Biochemist: How does a binder cover an oily helix while satisfying the acidic side chains and exposed backbone around it? That is the problem at this site on bacterial methylaspartate mutase.

The target is: MELEQLFPLESQPALDVVVTTVPSDSHTWNLVFLQLLLLEQGHDVVNLGPCVPNTTLIEYCIDNRPDLVVVSSVNGHGFPDGMRLIAELRAQPLLSALPVVIGGKLGIRAEENVQYVEHLIEGGFDAVFEDGGGLRAFTSFVESLPVSVG

The starting minibinder, 78 residues long, is: SELDERRSRRWRAALEEIIPVVERQIRFHGHFPPFQEEMIEFIRDVLDGPGPPFTRRQAYEKFLEGAEEEARAFAPPR

Here is the predicted structure of the unmutated complex.
Amino acid sequence: MELEQLFPLESQPALDVVVTTVPSDSHTWNLVFLQLLLLEQGHDVVNLGPCVPNTTLIEYCIDNRPDLVVVSSVNGHGFPDGMRLIAELRAQPLLSALPVVIGGKLGIRAEENVQYVEHLIEGGFDAVFEDGGGLRAFTSFVESLPVSVG
Amino acid sequence: SELDERRSRRWRAALEEIIPVVERQIRFHGHFPPFQEEMIEFIRDVLDGPGPPFTRRQAYEKFLEGAEEEARAFAPPR
């Protein structure tokens, strides 16, 4: 991965983005990396930190109405934890249209990951980004989102 | 440039703000994993360290390396 391609010379239209984890995930380096990447692209970012309970995320989204939620899961439990999170989040009618994405380790082999990706999308995620090459797809997805009128 | 200066101010503010967030969440969970302590030490070195200033690119590269190292250390047993 070439980092220069991720740091544009011009600012993009600003979104209000939340970067978060699932409750079982204490990984922090990737959270800060994602936060800084999104800041470099011109967005406003709130980082909820590691080990975020689903209720904490949901209450934050209801109260603050961000433009995008980015869930980081690198502990290898991204599929089951992600499925629980998105089910609880989409149970909130106010959050039905909120863009929510997840990235990280869904599984080991690509053939197994296809089923996880399909289930996560069916469950309500707007996109899924696998480890090992998903950063360009992630930045393209963010660029494609409608700009919040502030 | 003005854009670059704005990015640098926001970048530094983000680093200052994340330290207490990470510390509070880890304290609530009941342990301080060593990678989180190392990350906070790196952030403090970037913000207030005696060495040459870090560029934003150098910091991003270190965070990417840290994320990869953290992921390898927490790989589930088979």

Structural biologist: Every structure and binding outcome here is computed, not measured. The binder's three helices gather around a target helix bearing Trp29, Val32, Phe33, Leu36 and Glu40, and reach the preceding loop at His27 and Thr28. Each round is compared with the working design, the best so far.

Biochemist: Is E70P, in helix 3, predicted to bind more strongly?

Structural biologist: No, more weakly in the prediction. Binder Glu70 lies against target His27 and Trp29 and hydrogen-bonds to the backbone of Thr28 and Trp29. Proline loses those bonds and only grazes His27, and the binder shifts.

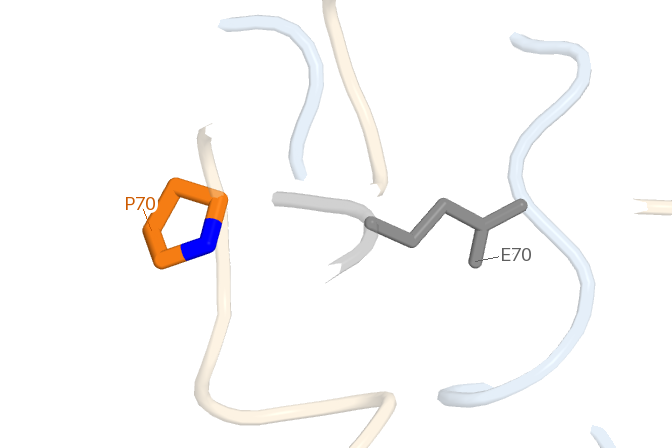
E70P, with the old binder overlaid on the new pose, shows the old side chain in gray and the new in orange; target residues, blue elsewhere, are too distant to appear. These views use one predicted model apiece and draw its polar contacts as dashes; the text follows the consensus of the predictions, so the two can differ.

Biochemist: Does Q25M, in helix 1, match, exceed or fall short of the working design?

Structural biologist: It exceeds it in predicted binding and is carried forward. Binder Gln25 touches target Pro50; methionine also reaches Thr28 and Val32 as the pose adjusts. A flexible, nonpolar chain probably suits that patch better than an amide.

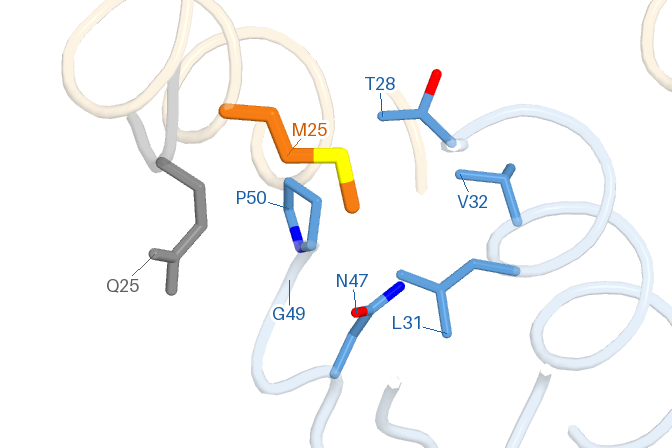
Q25M is overlaid near target Thr28, Val32 and Pro50.

Biochemist: What's E70Q likely to do to binding?

Structural biologist: It is predicted to diminish it. Glutamine keeps the hydrogen bonds to target Thr28 and Trp29, but its backbone bond to His27 goes, as does binder Arg57's salt bridge to target Glu4. Negative charge may matter here, since the start of a helix offers partially positive backbone NH groups.

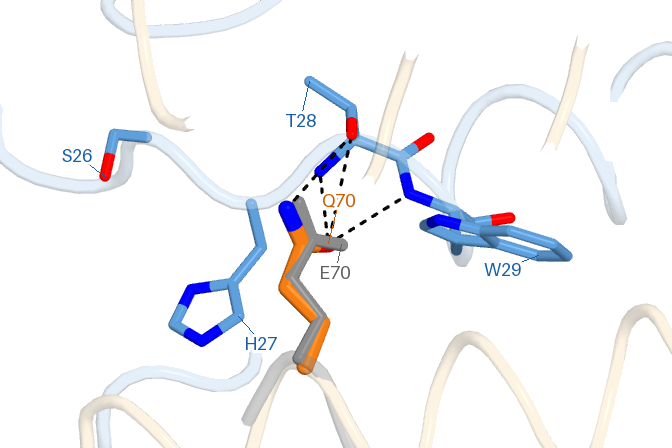
E70Q appears beside target His27, Thr28 and Trp29.

Biochemist: Is weaker binding predicted for E70F?

Structural biologist: Yes, much weaker binding is predicted, with no reliable placement of the binder. A phenyl ring cannot accept glutamate's hydrogen bonds and may crowd the loop.

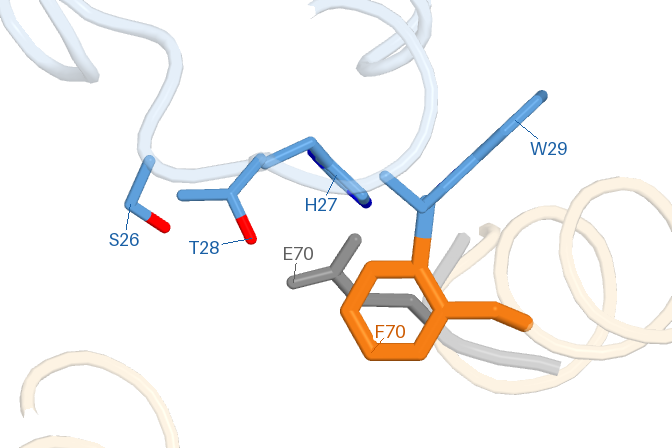
E70F is shown with target Ser26 through Trp29.

Biochemist: Would you keep or drop R6D, in helix 1?

Structural biologist: Drop it; predicted binding suffers. Neither residue touches the target consistently, yet the pose moves, and binder Arg7 takes over from Arg10 at target Glu40. The contacts offer no clear cause.

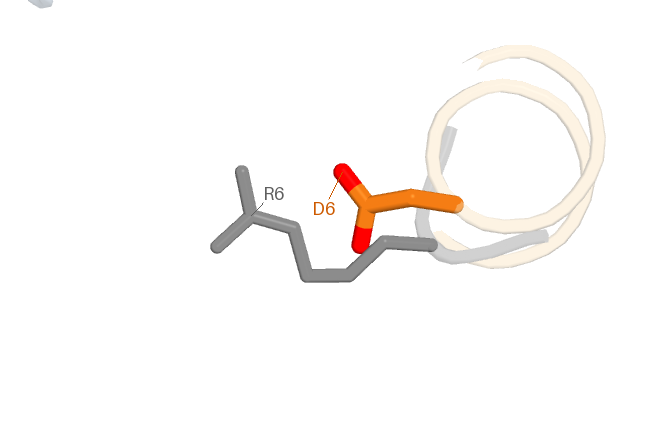
R6D is overlaid with no target residue near enough to draw.

Biochemist: Is F63Y, in helix 3, predicted to strengthen binding?

Structural biologist: No, predicted binding is far weaker, and no dependable complex emerges. Binder Phe63 nestles among target Trp29, Val32, Phe33 and Leu36. The added hydroxyl presumably finds neither room nor a polar partner.

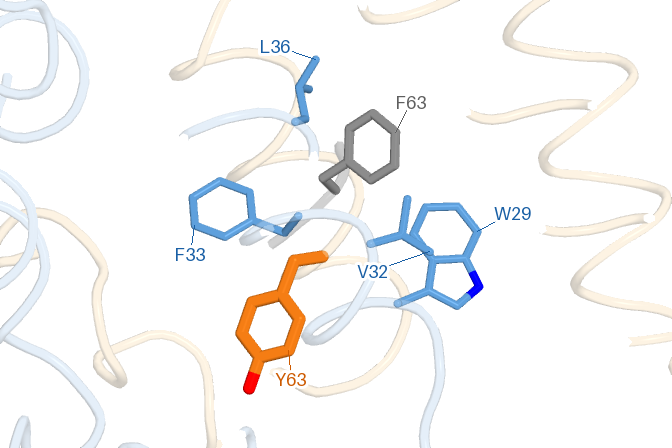
F63Y is laid on the earlier pose among target Trp29, Val32, Phe33 and Leu36.

Biochemist: How does F63E measure up to the working design?

Structural biologist: It falls far short in the prediction, with no trustworthy pose. Glutamate would have to shed water to enter that same nonpolar pocket, probably with nothing to offset its charge.

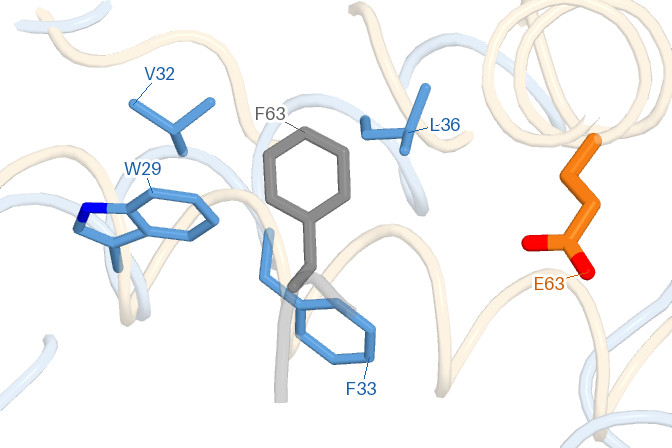
F63E is superimposed beside target Trp29, Val32, Phe33 and Leu36.

Biochemist: What is F63V likely to do?

Structural biologist: Diminish binding, the prediction says. Valine still touches the same target residues, so its chemistry seems acceptable, but it probably fills the pocket less completely than phenylalanine.

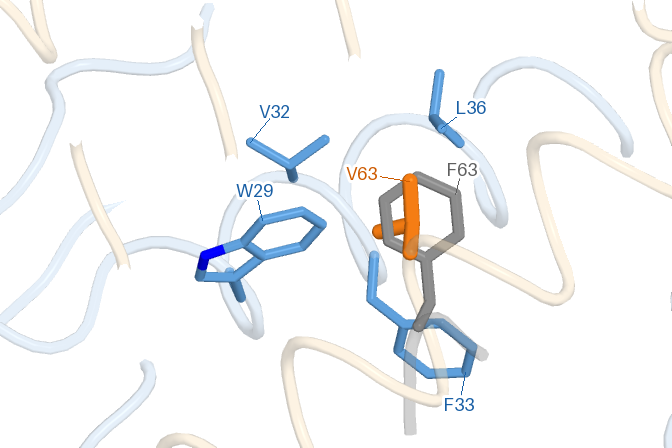
F63V faces target Trp29, Val32, Phe33 and Leu36.

Biochemist: Would you expect Y60I, in helix 3, to bind less well?

Structural biologist: No, better binding is expected, and it joins the working design. Isoleucine keeps tyrosine's contacts with target Phe7, Phe33, Leu36 and Glu40, giving up Leu3, Leu37 and a hydrogen bond to Glu40. The binder resettles, its Arg10 pairing with target Asp44 and its Trp11 meeting Leu36. A compact hydrophobe may allow better overall seating.

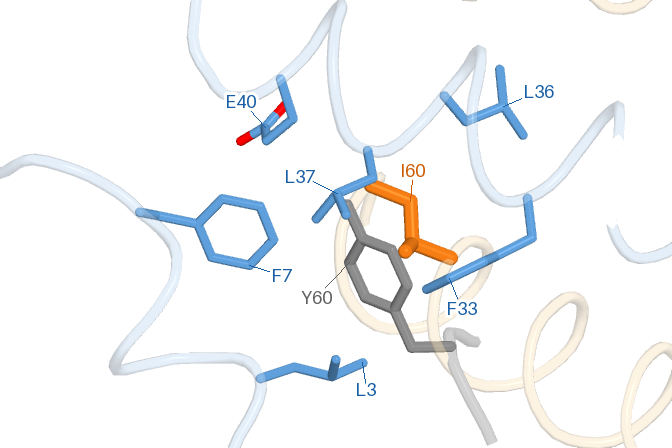
Y60I is shown with target Phe7, Phe33, Leu36 and Glu40.

Biochemist: Keep or drop L64R, a turn farther along?

Structural biologist: Either way; computed binding is about the same, so Leu64 stays. Arginine retains contact with target Phe33 but loses Leu135. Its hydrocarbon stem may partly stand in for leucine.

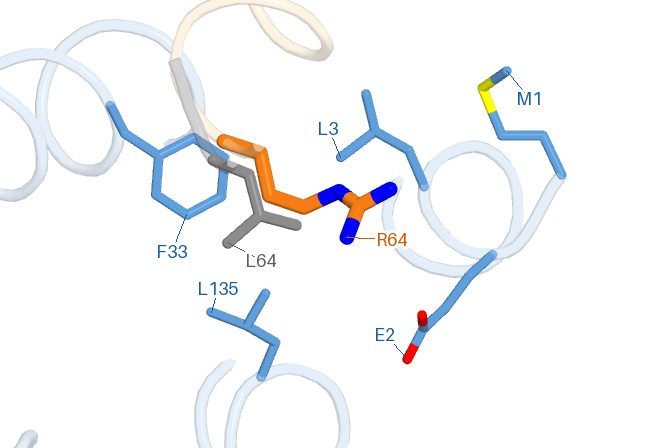
L64R appears near target Leu3, Phe33 and Leu135.

Biochemist: Is E38V, in helix 2, predicted to bind more tightly?

Structural biologist: No, it is predicted to be far weaker, with no credible docking. Binder Glu38 only brushes target Trp29, so contacts don't explain this. Valine's poorer helix propensity is one possibility.

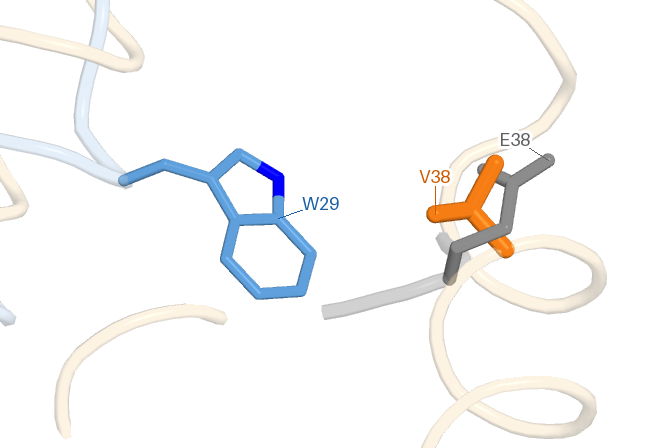
E38V is laid on the earlier pose beside target Trp29.

Biochemist: Does A14E, in helix 1, retain, exceed or fall short of the current predicted binding?

Structural biologist: It falls far short as modelled, leaving the pose uncertain. Binder Ala14 lightly touches target Gln35, Leu36 and Leu39. That largely nonpolar gap may not accommodate a longer, charged chain.

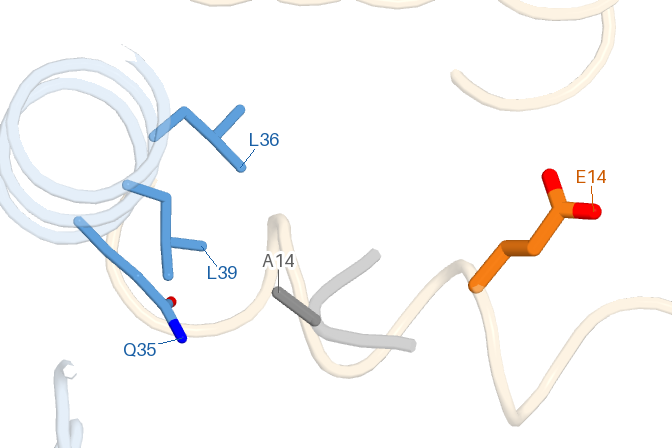
A14E is superimposed near target Gln35, Leu36 and Leu39.

Biochemist: What's the likely effect of Q36N, in helix 2?

Structural biologist: A large loss of predicted binding, without a convincing pose. Binder Gln36 hydrogen-bonds to target Thr28. Asparagine has the same amide on a chain one carbon shorter, so it may not reach.

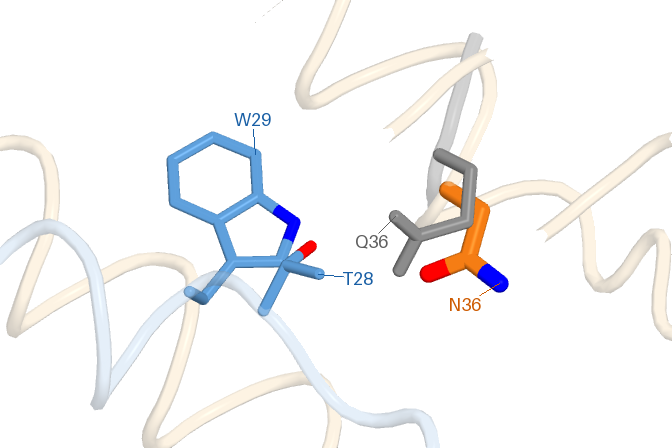
Q36N is overlaid beside target Thr28 and Trp29.

Biochemist: Would F63W be expected to bind less well?

Structural biologist: Yes, far poorer binding is expected, and the binder cannot be placed reliably. Tryptophan is probably too bulky for phenylalanine's pocket. Together, the replacements here suggest that both size and nonpolar character matter.

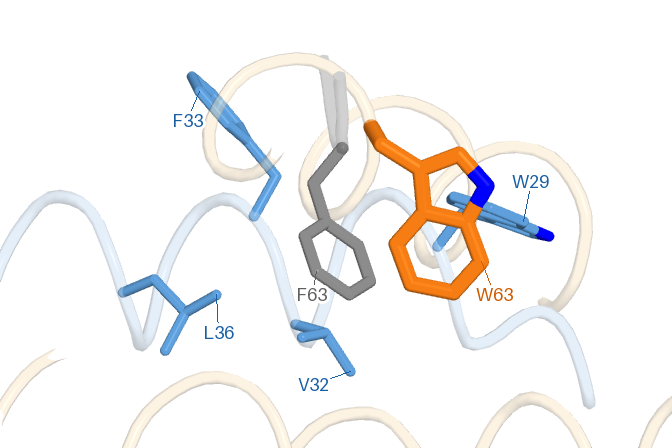
F63W is superimposed among target Trp29, Val32, Phe33 and Leu36.

Biochemist: Would you keep R78S, at the binder's C-terminus?

Structural biologist: Either would do; predicted binding hardly moves, and Arg78 stays. Arginine merely skims target Ile108 and Arg109, and serine makes no lasting contact, so there seems little to lose.

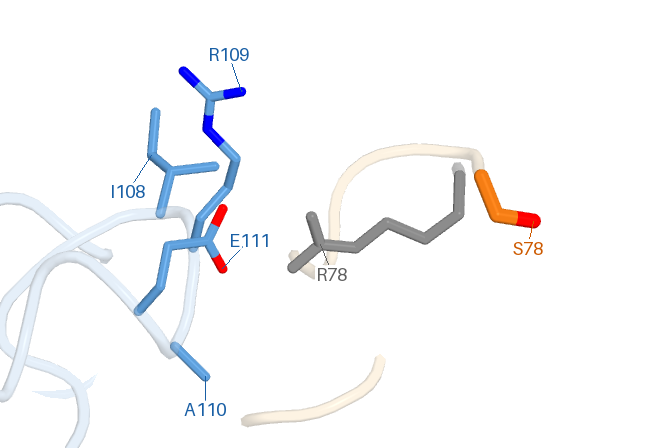
R78S appears with target Ile108 and Arg109.

Biochemist: Is W11F, in helix 1, predicted to bind more strongly?

Structural biologist: Yes, predicted binding improves, and this becomes the working design. Both rings rest on target Leu36, while binder Phe74 moves from target His27 to Gly76. The smaller ring may fit more easily, though the contacts don't establish why.

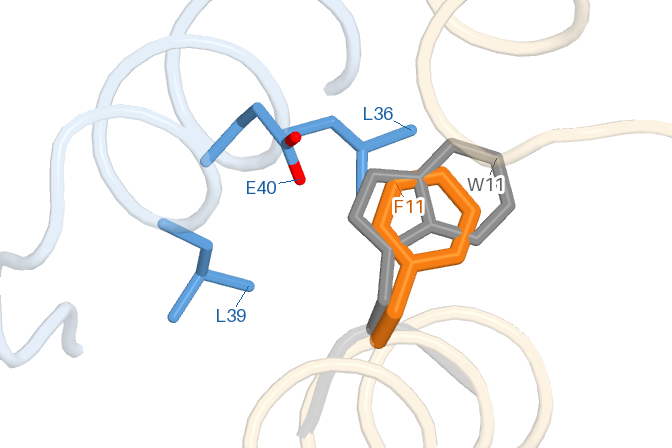
W11F is shown beside target Leu36, Leu39 and Glu40.

Biochemist: Does F11L retain, exceed or fall short of that predicted binding?

Structural biologist: It retains it in the prediction, so Phe11 stays. Leucine also meets target Leu36, with some contacts traded elsewhere. An aromatic ring seems unnecessary here.

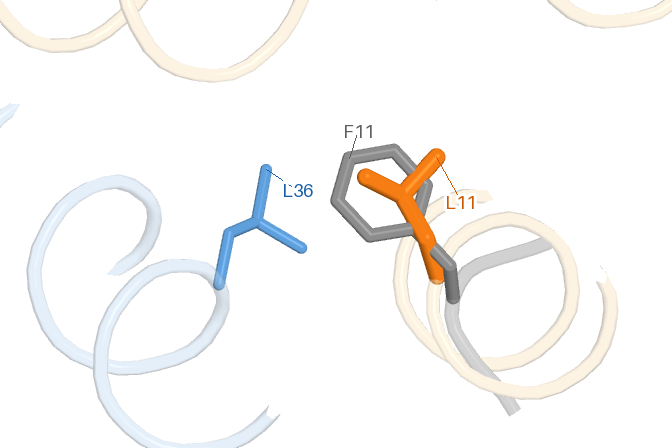
F11L appears against target Leu36.

Biochemist: Which design comes out best overall?

Structural biologist: Q25M+Y60I+W11F, predicted to bind far better than the start.

Its sequence is: SELDERRSRRFRAALEEIIPVVERMIRFHGHFPPFQEEMIEFIRDVLDGPGPPFTRRQAIEKFLEGAEEEARAFAPPR

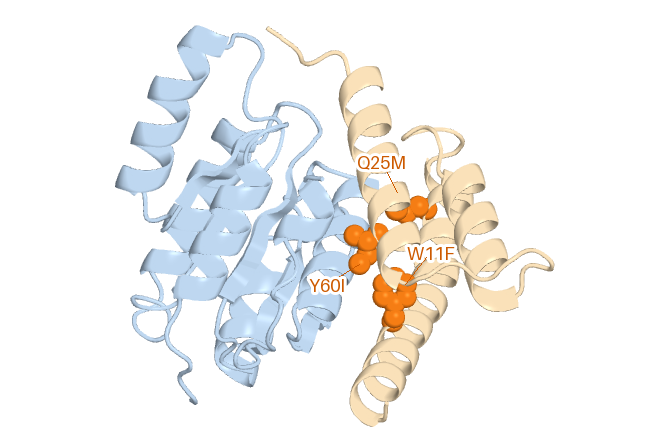
The whole final complex shows the target in pale blue and the binder in pale orange, with Q25M+Y60I+W11F as orange spheres.

Biochemist: So what does this target want from a binder?

Structural biologist: The predictions favor a closely fitted nonpolar center. On the binder, that means Phe63 in the pocket between target Trp29 and Leu36, isoleucine at 60, methionine at 25 near target Pro50, and phenylalanine or leucine at 11.

Around it, they favor precise polar contacts: binder Glu70 against the backbone where the target helix begins, and binder Gln36 reaching target Thr28. Binder Arg10, Arg56 and Arg57 pair with the target's acids, though no replacement tests them.

They disfavor shrinking, enlarging or adding polarity at binder position 63, removing the carboxylate at 70, and shortening 36. Positions 64 and 78 tolerate the replacements tried, but sparse contact doesn't guarantee freedom: aspartate at 6 lowers predicted binding, and glutamate at 14 or valine at 38 lowers it sharply.